The target was the phage head-tail adaptor from Fusobacterium.

Target sequence: MNHKAVLERTYIATAKVYGYEKVKEKGITKNKEIVLIEQLKCRIDYETITGTEQGNLGKVYQQVILFCNPDIRIPPNSKIEVTQLGRTETYWSSGKPAVYSSHQEIILQVKEVA

Starting minibinder sequence: NSEELKEALIKLIEEEGKPFRKKLKEAKKKSGKKKKEIKKRLKERIRRILSYLLEAFAENPELVSIIEKRMKKV

Structure prediction before any mutation:
Amino acid sequence: MNHKAVLERTYIATAKVYGYEKVKEKGITKNKEIVLIEQLKCRIDYETITGTEQGNLGKVYQQVILFCNPDIRIPPNSKIEVTQLGRTETYWSSGKPAVYSSHQEIILQVKEVA
Amino acid sequence: NSEELKEALIKLIEEEGKPFRKKLKEAKKKSGKKKKEIKKRLKERIRRILSYLLEAFAENPELVSIIEKRMKKV
Repeated sequence: MNHKAVLERTYIATAKVYGYEKVKEKGITKNKEIVLIEQLKCRIDYETITGTEQGNLGKVYQQVILFCNPDIRIPPNSKIEVTQLGRTETYWSSGKPAVYSSHQEIILQVKEVA
Repeated sequence: NSEELKEALIKLIEEEGKPFRKKLKEAKKKSGKKKKEIKKRLKERIRRILSYLLEAFAENPELVSIIEKRMKKV
């Protein structure tokens, strides 16, 4: 058993990861949602962030972070449905993952519905 | 087997410590409030991972002992 596998035993969630591909239907190009990963072992946790940059100074917010195997490739802006502790939430991957030898940390966001 | 699992756990704890020590070294070049914030976040990350391991291995006293010993150093 290697150290990645030891940490994976802490992953209590599963996620369904979506992507998009362009398809042409009746002469119209559309983005079709596809499933990239059916069941991703992972964990969701939260980090409290205090804004220190211009425009966000002094603001406090929670950042949602997904933990998973570092060899998994998730494109930016991927839709991710995560089920943890009996609750399912929808997020989108954001930014560049922080990749370590035993896991990676991916920032997740909740998009506003207009 | 339990020996392989114990060795893999020790390796995991070491590997998760390396990037934090590197970032802590870089943070020492900062001053004041920013240095304090970086150190706080690094310690919280280490403690979070160790607490996940305690949850996962709660029924194995030998592994719990290893994890708790490391947690006291944080």

No experiments stand behind these structures or binding outcomes; all are computed predictions.

## Round 1: positions 9 and 37

Tried Leu9 to Tyr with Glu37 to Ala; binding to the target rose, per model. Binder position 9, on helix 1, only grazed target Val6 before and after, and position 37, on helix 2, had no lasting contact either way. Elsewhere, binder Leu53 gained contact with target Val6, while binder Leu5 left target Met1. These contacts did not explain the gain, and neither substitution could be credited alone. Both were carried forward.

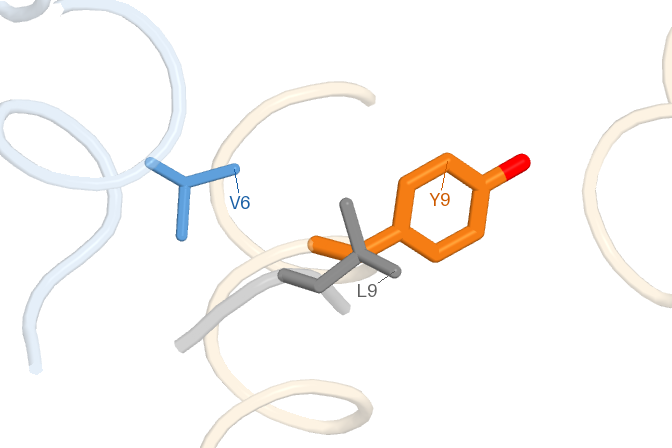
Leu9 to Tyr beside target Val6, with the old side chain gray, the new one orange and the target blue. These views use one predicted model apiece and draw its polar contacts as dashes; some don't hold up in repeat predictions, and the text doesn't count them.

## Round 2: positions 45 and 52

As far as predicted binding went, Arg45 to Glu with Tyr52 to Lys was strongly detrimental. On helix 2, Arg45 had formed a salt bridge with target Glu105, while Tyr52 had rested on target Thr10 and Arg43 and hydrogen-bonded to Asp45. The variant could not be placed reliably. Repulsion was a plausible cause, since the old pose would put glutamate near target Glu105 and lysine near target Arg43. The running best stood.

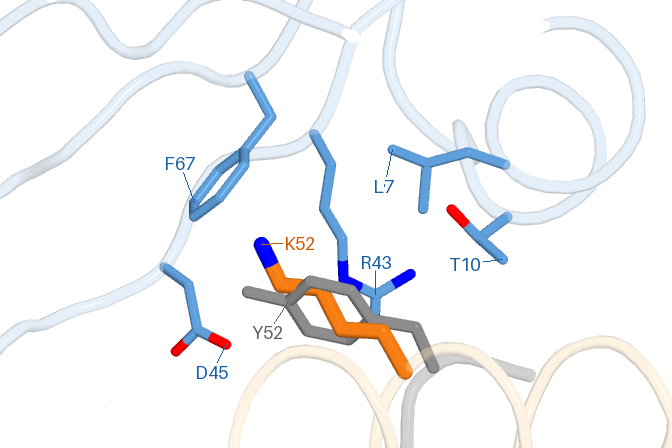
Tyr52 to Lys, laid onto the earlier pose, with target Thr10, Arg43 and Asp45.

## Round 3: position 52

The modelled effect of Tyr52 to Trp on binding was strongly favorable. Tryptophan gave up the hydrogen bond to target Asp45 but lay against that residue and target Phe67, while still covering Thr10 and Arg43. Its larger ring system probably filled this patch better, outweighing the lost bond. Trp52 joined the running best.

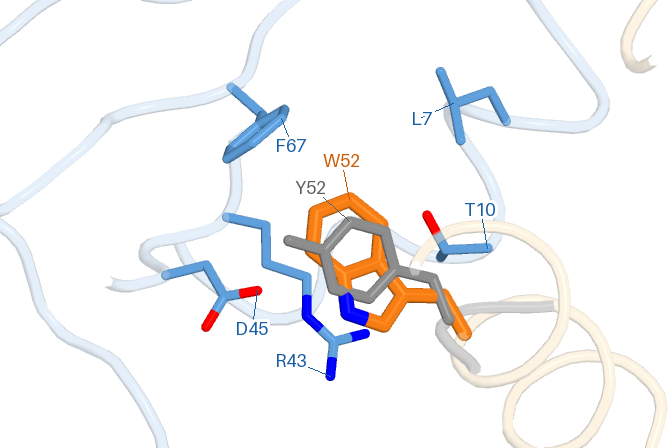
Tyr52 to Trp among target Leu7, Thr10, Arg43, Asp45 and Phe67.

## Round 4: positions 8 and 11

The variant with Ala8 to Gly and Lys11 to Glu showed essentially no change in predicted affinity. On helix 1, Ala8 had sat against target Asn2, whereas glycine only skimmed the target's N-terminal end. Binder position 11 leaned on target His3 with either charge, suggesting that charge mattered little there. Neither substitution was kept.

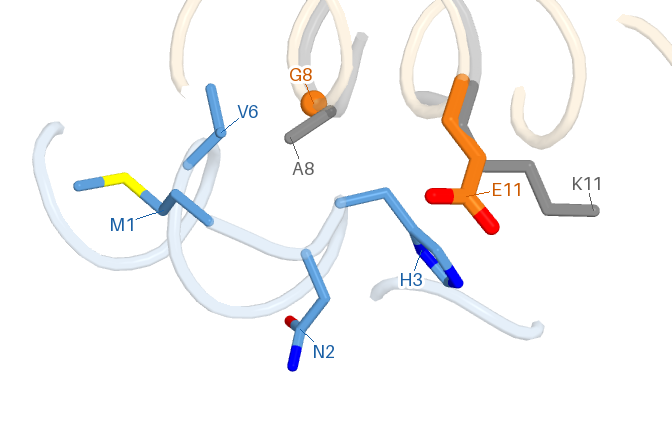
Ala8 to Gly and Lys11 to Glu near target Met1, Asn2, His3 and Val6.

## Round 5: positions 48 and 55

After Arg48 to Ala and Glu55 to Gln, the interface was predicted to be much less stable. Binder Arg48 had paired with target Glu47 and contacted Phe67, and binder Glu55 had paired with target Arg43. The neutral replacements hardly reached the target. Losing these helix 2 salt bridges probably drove the decline, though their shares could not be separated. Both substitutions were discarded.

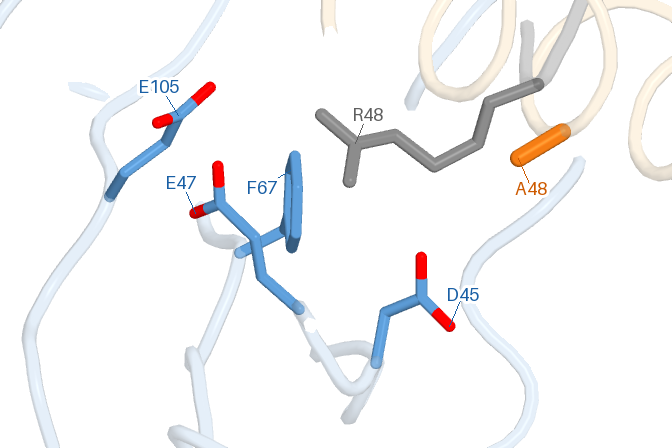
Arg48 to Ala with target Asp45, Glu47, Phe67 and Glu105.

## Round 6: position 8

Tried Ala8 to Gly alone; binding held about steady, per model. The contact with target Asn2 again faded to a light touch, so the alanine methyl group apparently contributed little. The running best retained Ala8.

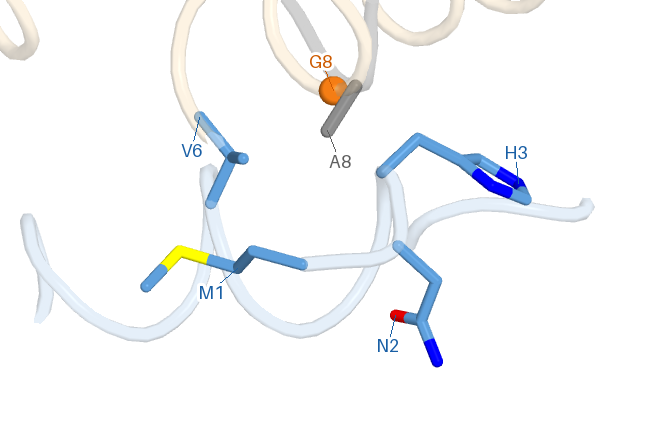
Ala8 to Gly beside target Met1, Asn2, His3 and Val6.

## Round 7: position 34

For computed binding, Lys34 to Gln was roughly neutral. Neither side chain at this helix 2 position held a lasting contact with the target, which probably made the charge dispensable. The substitution was not adopted in this round.

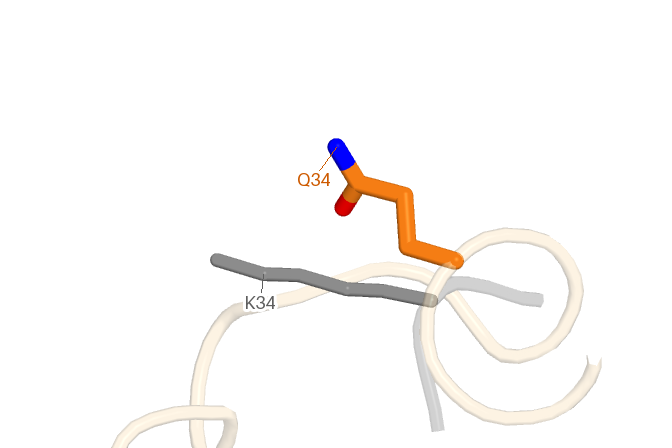
Lys34 to Gln, with no target residue close enough to draw.

## Round 8: positions 19, 21, 34 and 45

The predicted effect of Pro19 to Ile, Arg21 to Gln, Lys34 to Gln and Arg45 to Lys was favorable. Binder Lys45 kept the salt bridge to target Glu105, added one to Glu47, and lay against Phe67 instead of Tyr100. Binder Gln34 now touched target Gly55 and hydrogen-bonded to the backbone of Glu53. Binder Ile19 rested on target Tyr100 as proline had, and may have suited helix 1 better; position 21 made no lasting contact.

Elsewhere, binder Arg41 gained a salt bridge to target Glu47, while binder Glu16 lost its hydrogen bonds to target Ser102 and His103. Fuller pairing with the target's acidic residues may have helped, but no single substitution could take the credit. All four were carried forward.

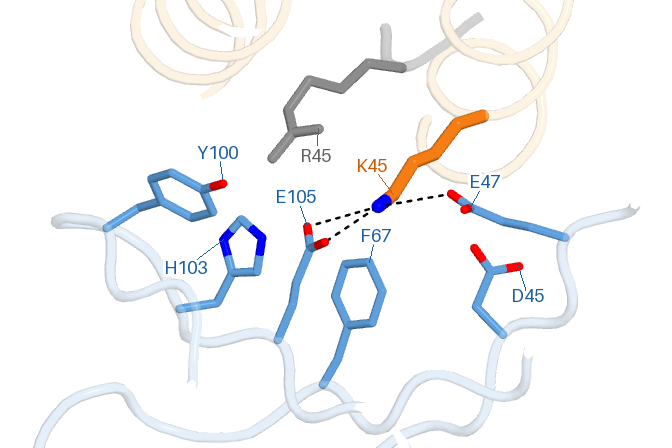
Arg45 to Lys among target Glu47, Phe67, Tyr100 and Glu105.

## Round 9: positions 48 and 57

The variant with Arg48 to Tyr and Phe57 to Ala showed a large loss in predicted affinity. Binder Arg48 had bridged to target Asp45 and Glu47 and hydrogen-bonded to the Tyr46 backbone; tyrosine merely brushed Asp45. Binder Ala57 could not replace the phenyl ring against target Val6 and Arg9, and binder Leu53 also lost its packing. Polar losses, nonpolar losses or both could have been responsible. The running best was unchanged.

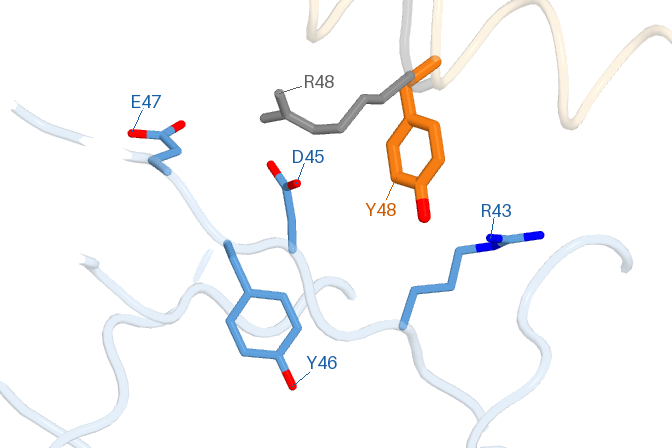
Arg48 to Tyr with target Arg43, Asp45, Tyr46 and Glu47.

## Round 10: position 37

After Ala37 to Leu, the modelled interface was plausibly as stable as before. In the running best, Ala37 now touched target Thr52 and Glu53. Leucine met the same residues, so its extra bulk seemed to add nothing. Alanine stayed.

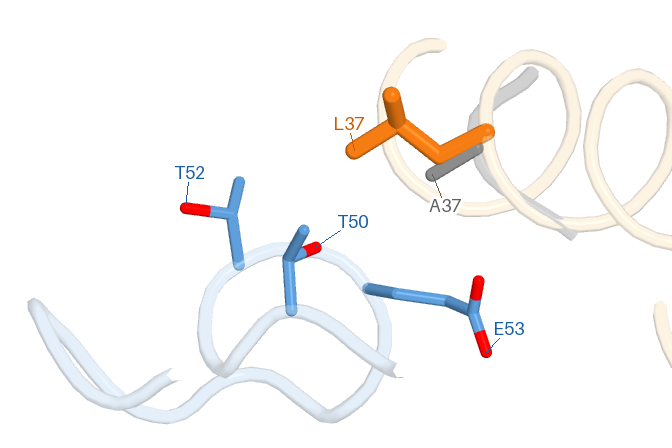
Ala37 to Leu near target Thr50, Thr52 and Glu53.

## Round 11: positions 11, 23, 34 and 41

Tried Lys11 to Val, Lys23 to Ala, Gln34 to Glu and Arg41 to Gln; binding dropped sharply, per model. Binder position 41 lost its salt bridges to target Glu47 and Glu53, and position 23 lost its bridge to target Glu105. Binder Glu34 let go of target Glu53, while Val11 met target Met1 instead of His3. Every substitution made the binder more negative, which probably suited the acidic target surface poorly. None was kept.

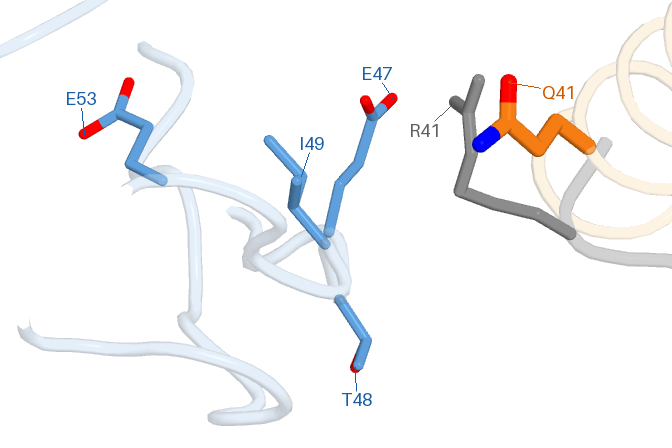
Arg41 to Gln with target Glu47, Thr48, Ile49 and Glu53.

## Round 12: position 34

As far as predicted binding went, Gln34 to Lys was about neutral. Lysine still touched target Glu53 but lacked the hydrogen bond to its backbone. Together with round 7, this suggested that Gln34 had contributed little to the gain in round 8. The running best kept glutamine.

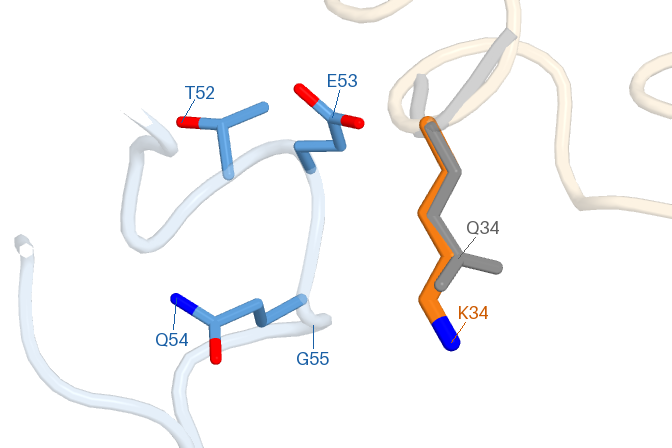
Gln34 to Lys beside target Thr52, Glu53, Gln54 and Gly55.

## Round 13: positions 12 and 56

The computed effect of Leu12 to His with Ala56 to Phe on binding was strongly detrimental. Binder Leu12 had nestled against target His3, Val6 and Leu7; histidine kept Leu7 but otherwise met target Phe67 and His103. Binder Phe56 held target Thr10 but lost Arg9, and binder Leu53 came off target Val6 and Thr10. A polar ring on a nonpolar patch, crowding at position 56, or both may have disturbed the fit. The pair was dropped.

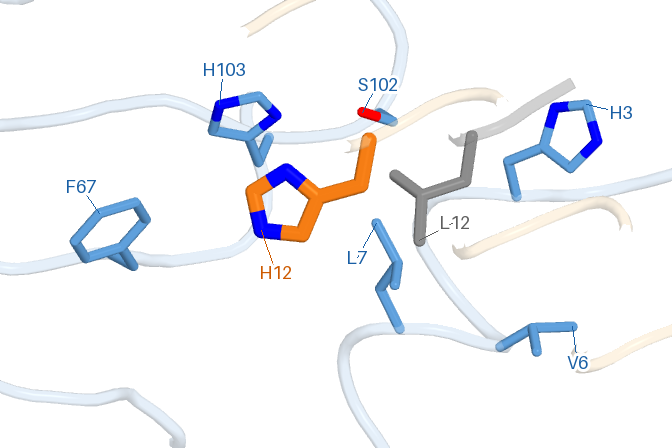
Leu12 to His among target His3, Val6, Leu7, Phe67 and His103.

## Round 14: positions 15 and 48

The variant with Glu15 to Gln and Arg48 to Lys showed a large loss in modelled affinity. Binder Gln15 lacked glutamate's hydrogen bonds to target Ser101. Binder Lys48 still paired with target Asp45, but no longer engaged Glu47 or the Tyr46 backbone. Arginine's broad guanidinium group can span more partners than lysine's amine, although the change at position 15 may have mattered as much. The running best stood.

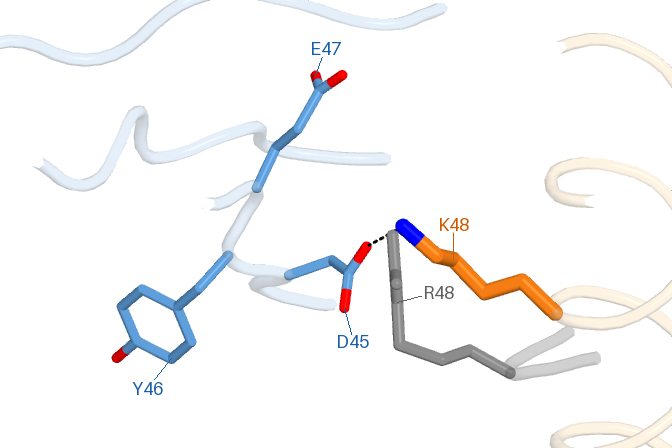
Arg48 to Lys with target Asp45, Tyr46 and Glu47.

## Round 15: positions 5, 37, 41 and 56

After Leu5 to Ser, Ala37 to Ser, Arg41 to Gly and Ala56 to Lys, the interface was expected to be far less stable. No dependable pose emerged, so the new contacts were unknown. Glycine removed the side chain that had engaged target Glu47, Ile49 and Glu53, and may have loosened helix 2. Binder Lys56 would also have brought positive charge beside target Arg9. The individual effects were unresolved, and nothing was carried forward.

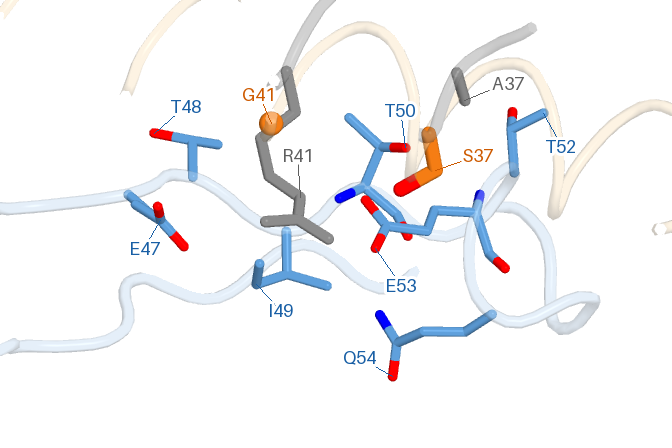
Arg41 to Gly and Ala37 to Ser, laid onto the earlier pose, with target Glu47, Ile49, Thr52 and Glu53.

## Round 16: positions 12 and 53

Tried Leu12 to Phe with Leu53 to Ile; predicted binding dropped. Binder Phe12 kept target Val6 and Leu7 but traded His3 for Ser102. Binder Ile53 lost target Thr10, and the salt bridge from binder Glu55 to target Arg43 disappeared. Both replacements were hydrophobic, so shape was the likelier problem. The leucines stayed.

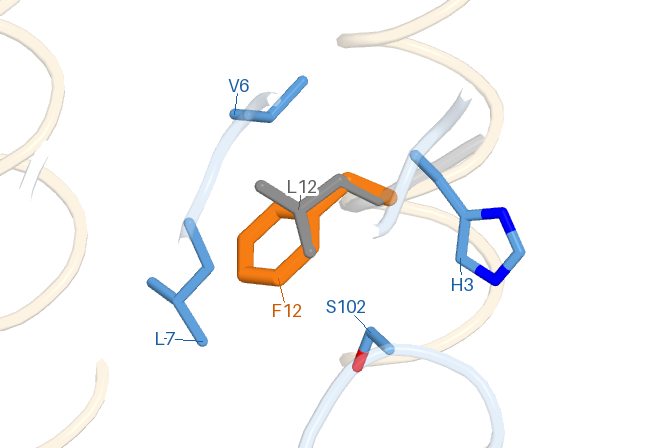
Leu12 to Phe beside target His3, Val6, Leu7 and Ser102.

## Round 17: position 33

For modelled binding, Lys33 to Ala was about neutral. On helix 2, lysine had rested on target Thr52, which alanine scarcely reached; elsewhere, binder Phe57 picked up target Met1. The lysine contact appeared to matter little. The running best was unchanged.

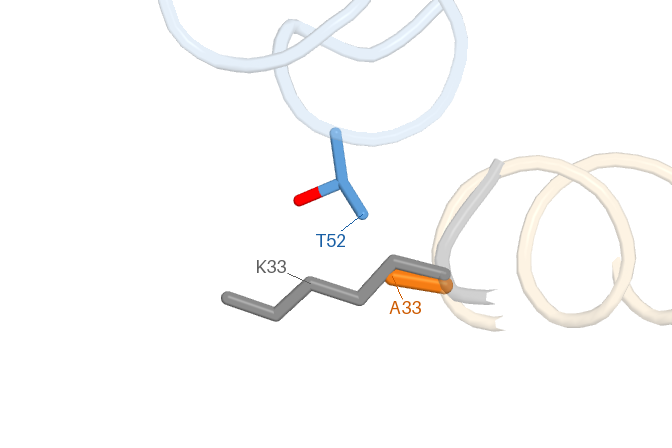
Lys33 to Ala beside target Thr52.

## The final design

The overall best came from round 8 and was predicted to bind far better than the start, with a confidently modelled interface. It carried Leu9 to Tyr, Pro19 to Ile, Arg21 to Gln, Lys34 to Gln, Glu37 to Ala, Arg45 to Lys and Tyr52 to Trp.

Final sequence: NSEELKEAYIKLIEEEGKIFQKKLKEAKKKSGKQKKAIKKRLKEKIRRILSWLLEAFAENPELVSIIEKRMKKV

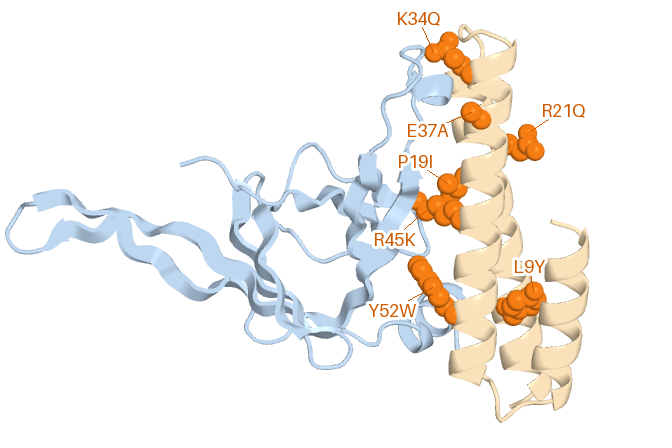
The final complex, with the target pale blue, the binder pale orange and side chains that differ from the start as orange spheres.

## What the predictions favored

The clearest preference was for a large aromatic at binder position 52, with tryptophan spanning target Thr10, Arg43, Asp45 and Phe67. The other preferences were inferred from combined substitutions. The predictions favored positive side chains (binder Lys23, Arg41, Lys45 and Arg48) facing target Asp45, Glu47, Glu53 and Glu105. They also favored binder Glu15 at target Ser101 and binder Glu55 at target Arg43. Along the target helix from His3 to Thr10, they favored the close nonpolar fit of binder Leu12, Leu53, Ala56 and Phe57.

Binder positions 8, 11, 33, 34 and 37 each tolerated some change. The predictions argued against combinations that replaced Arg41 or Arg48, brought like charges together, or altered the size, shape or polarity of the side chains fitted against the target helix.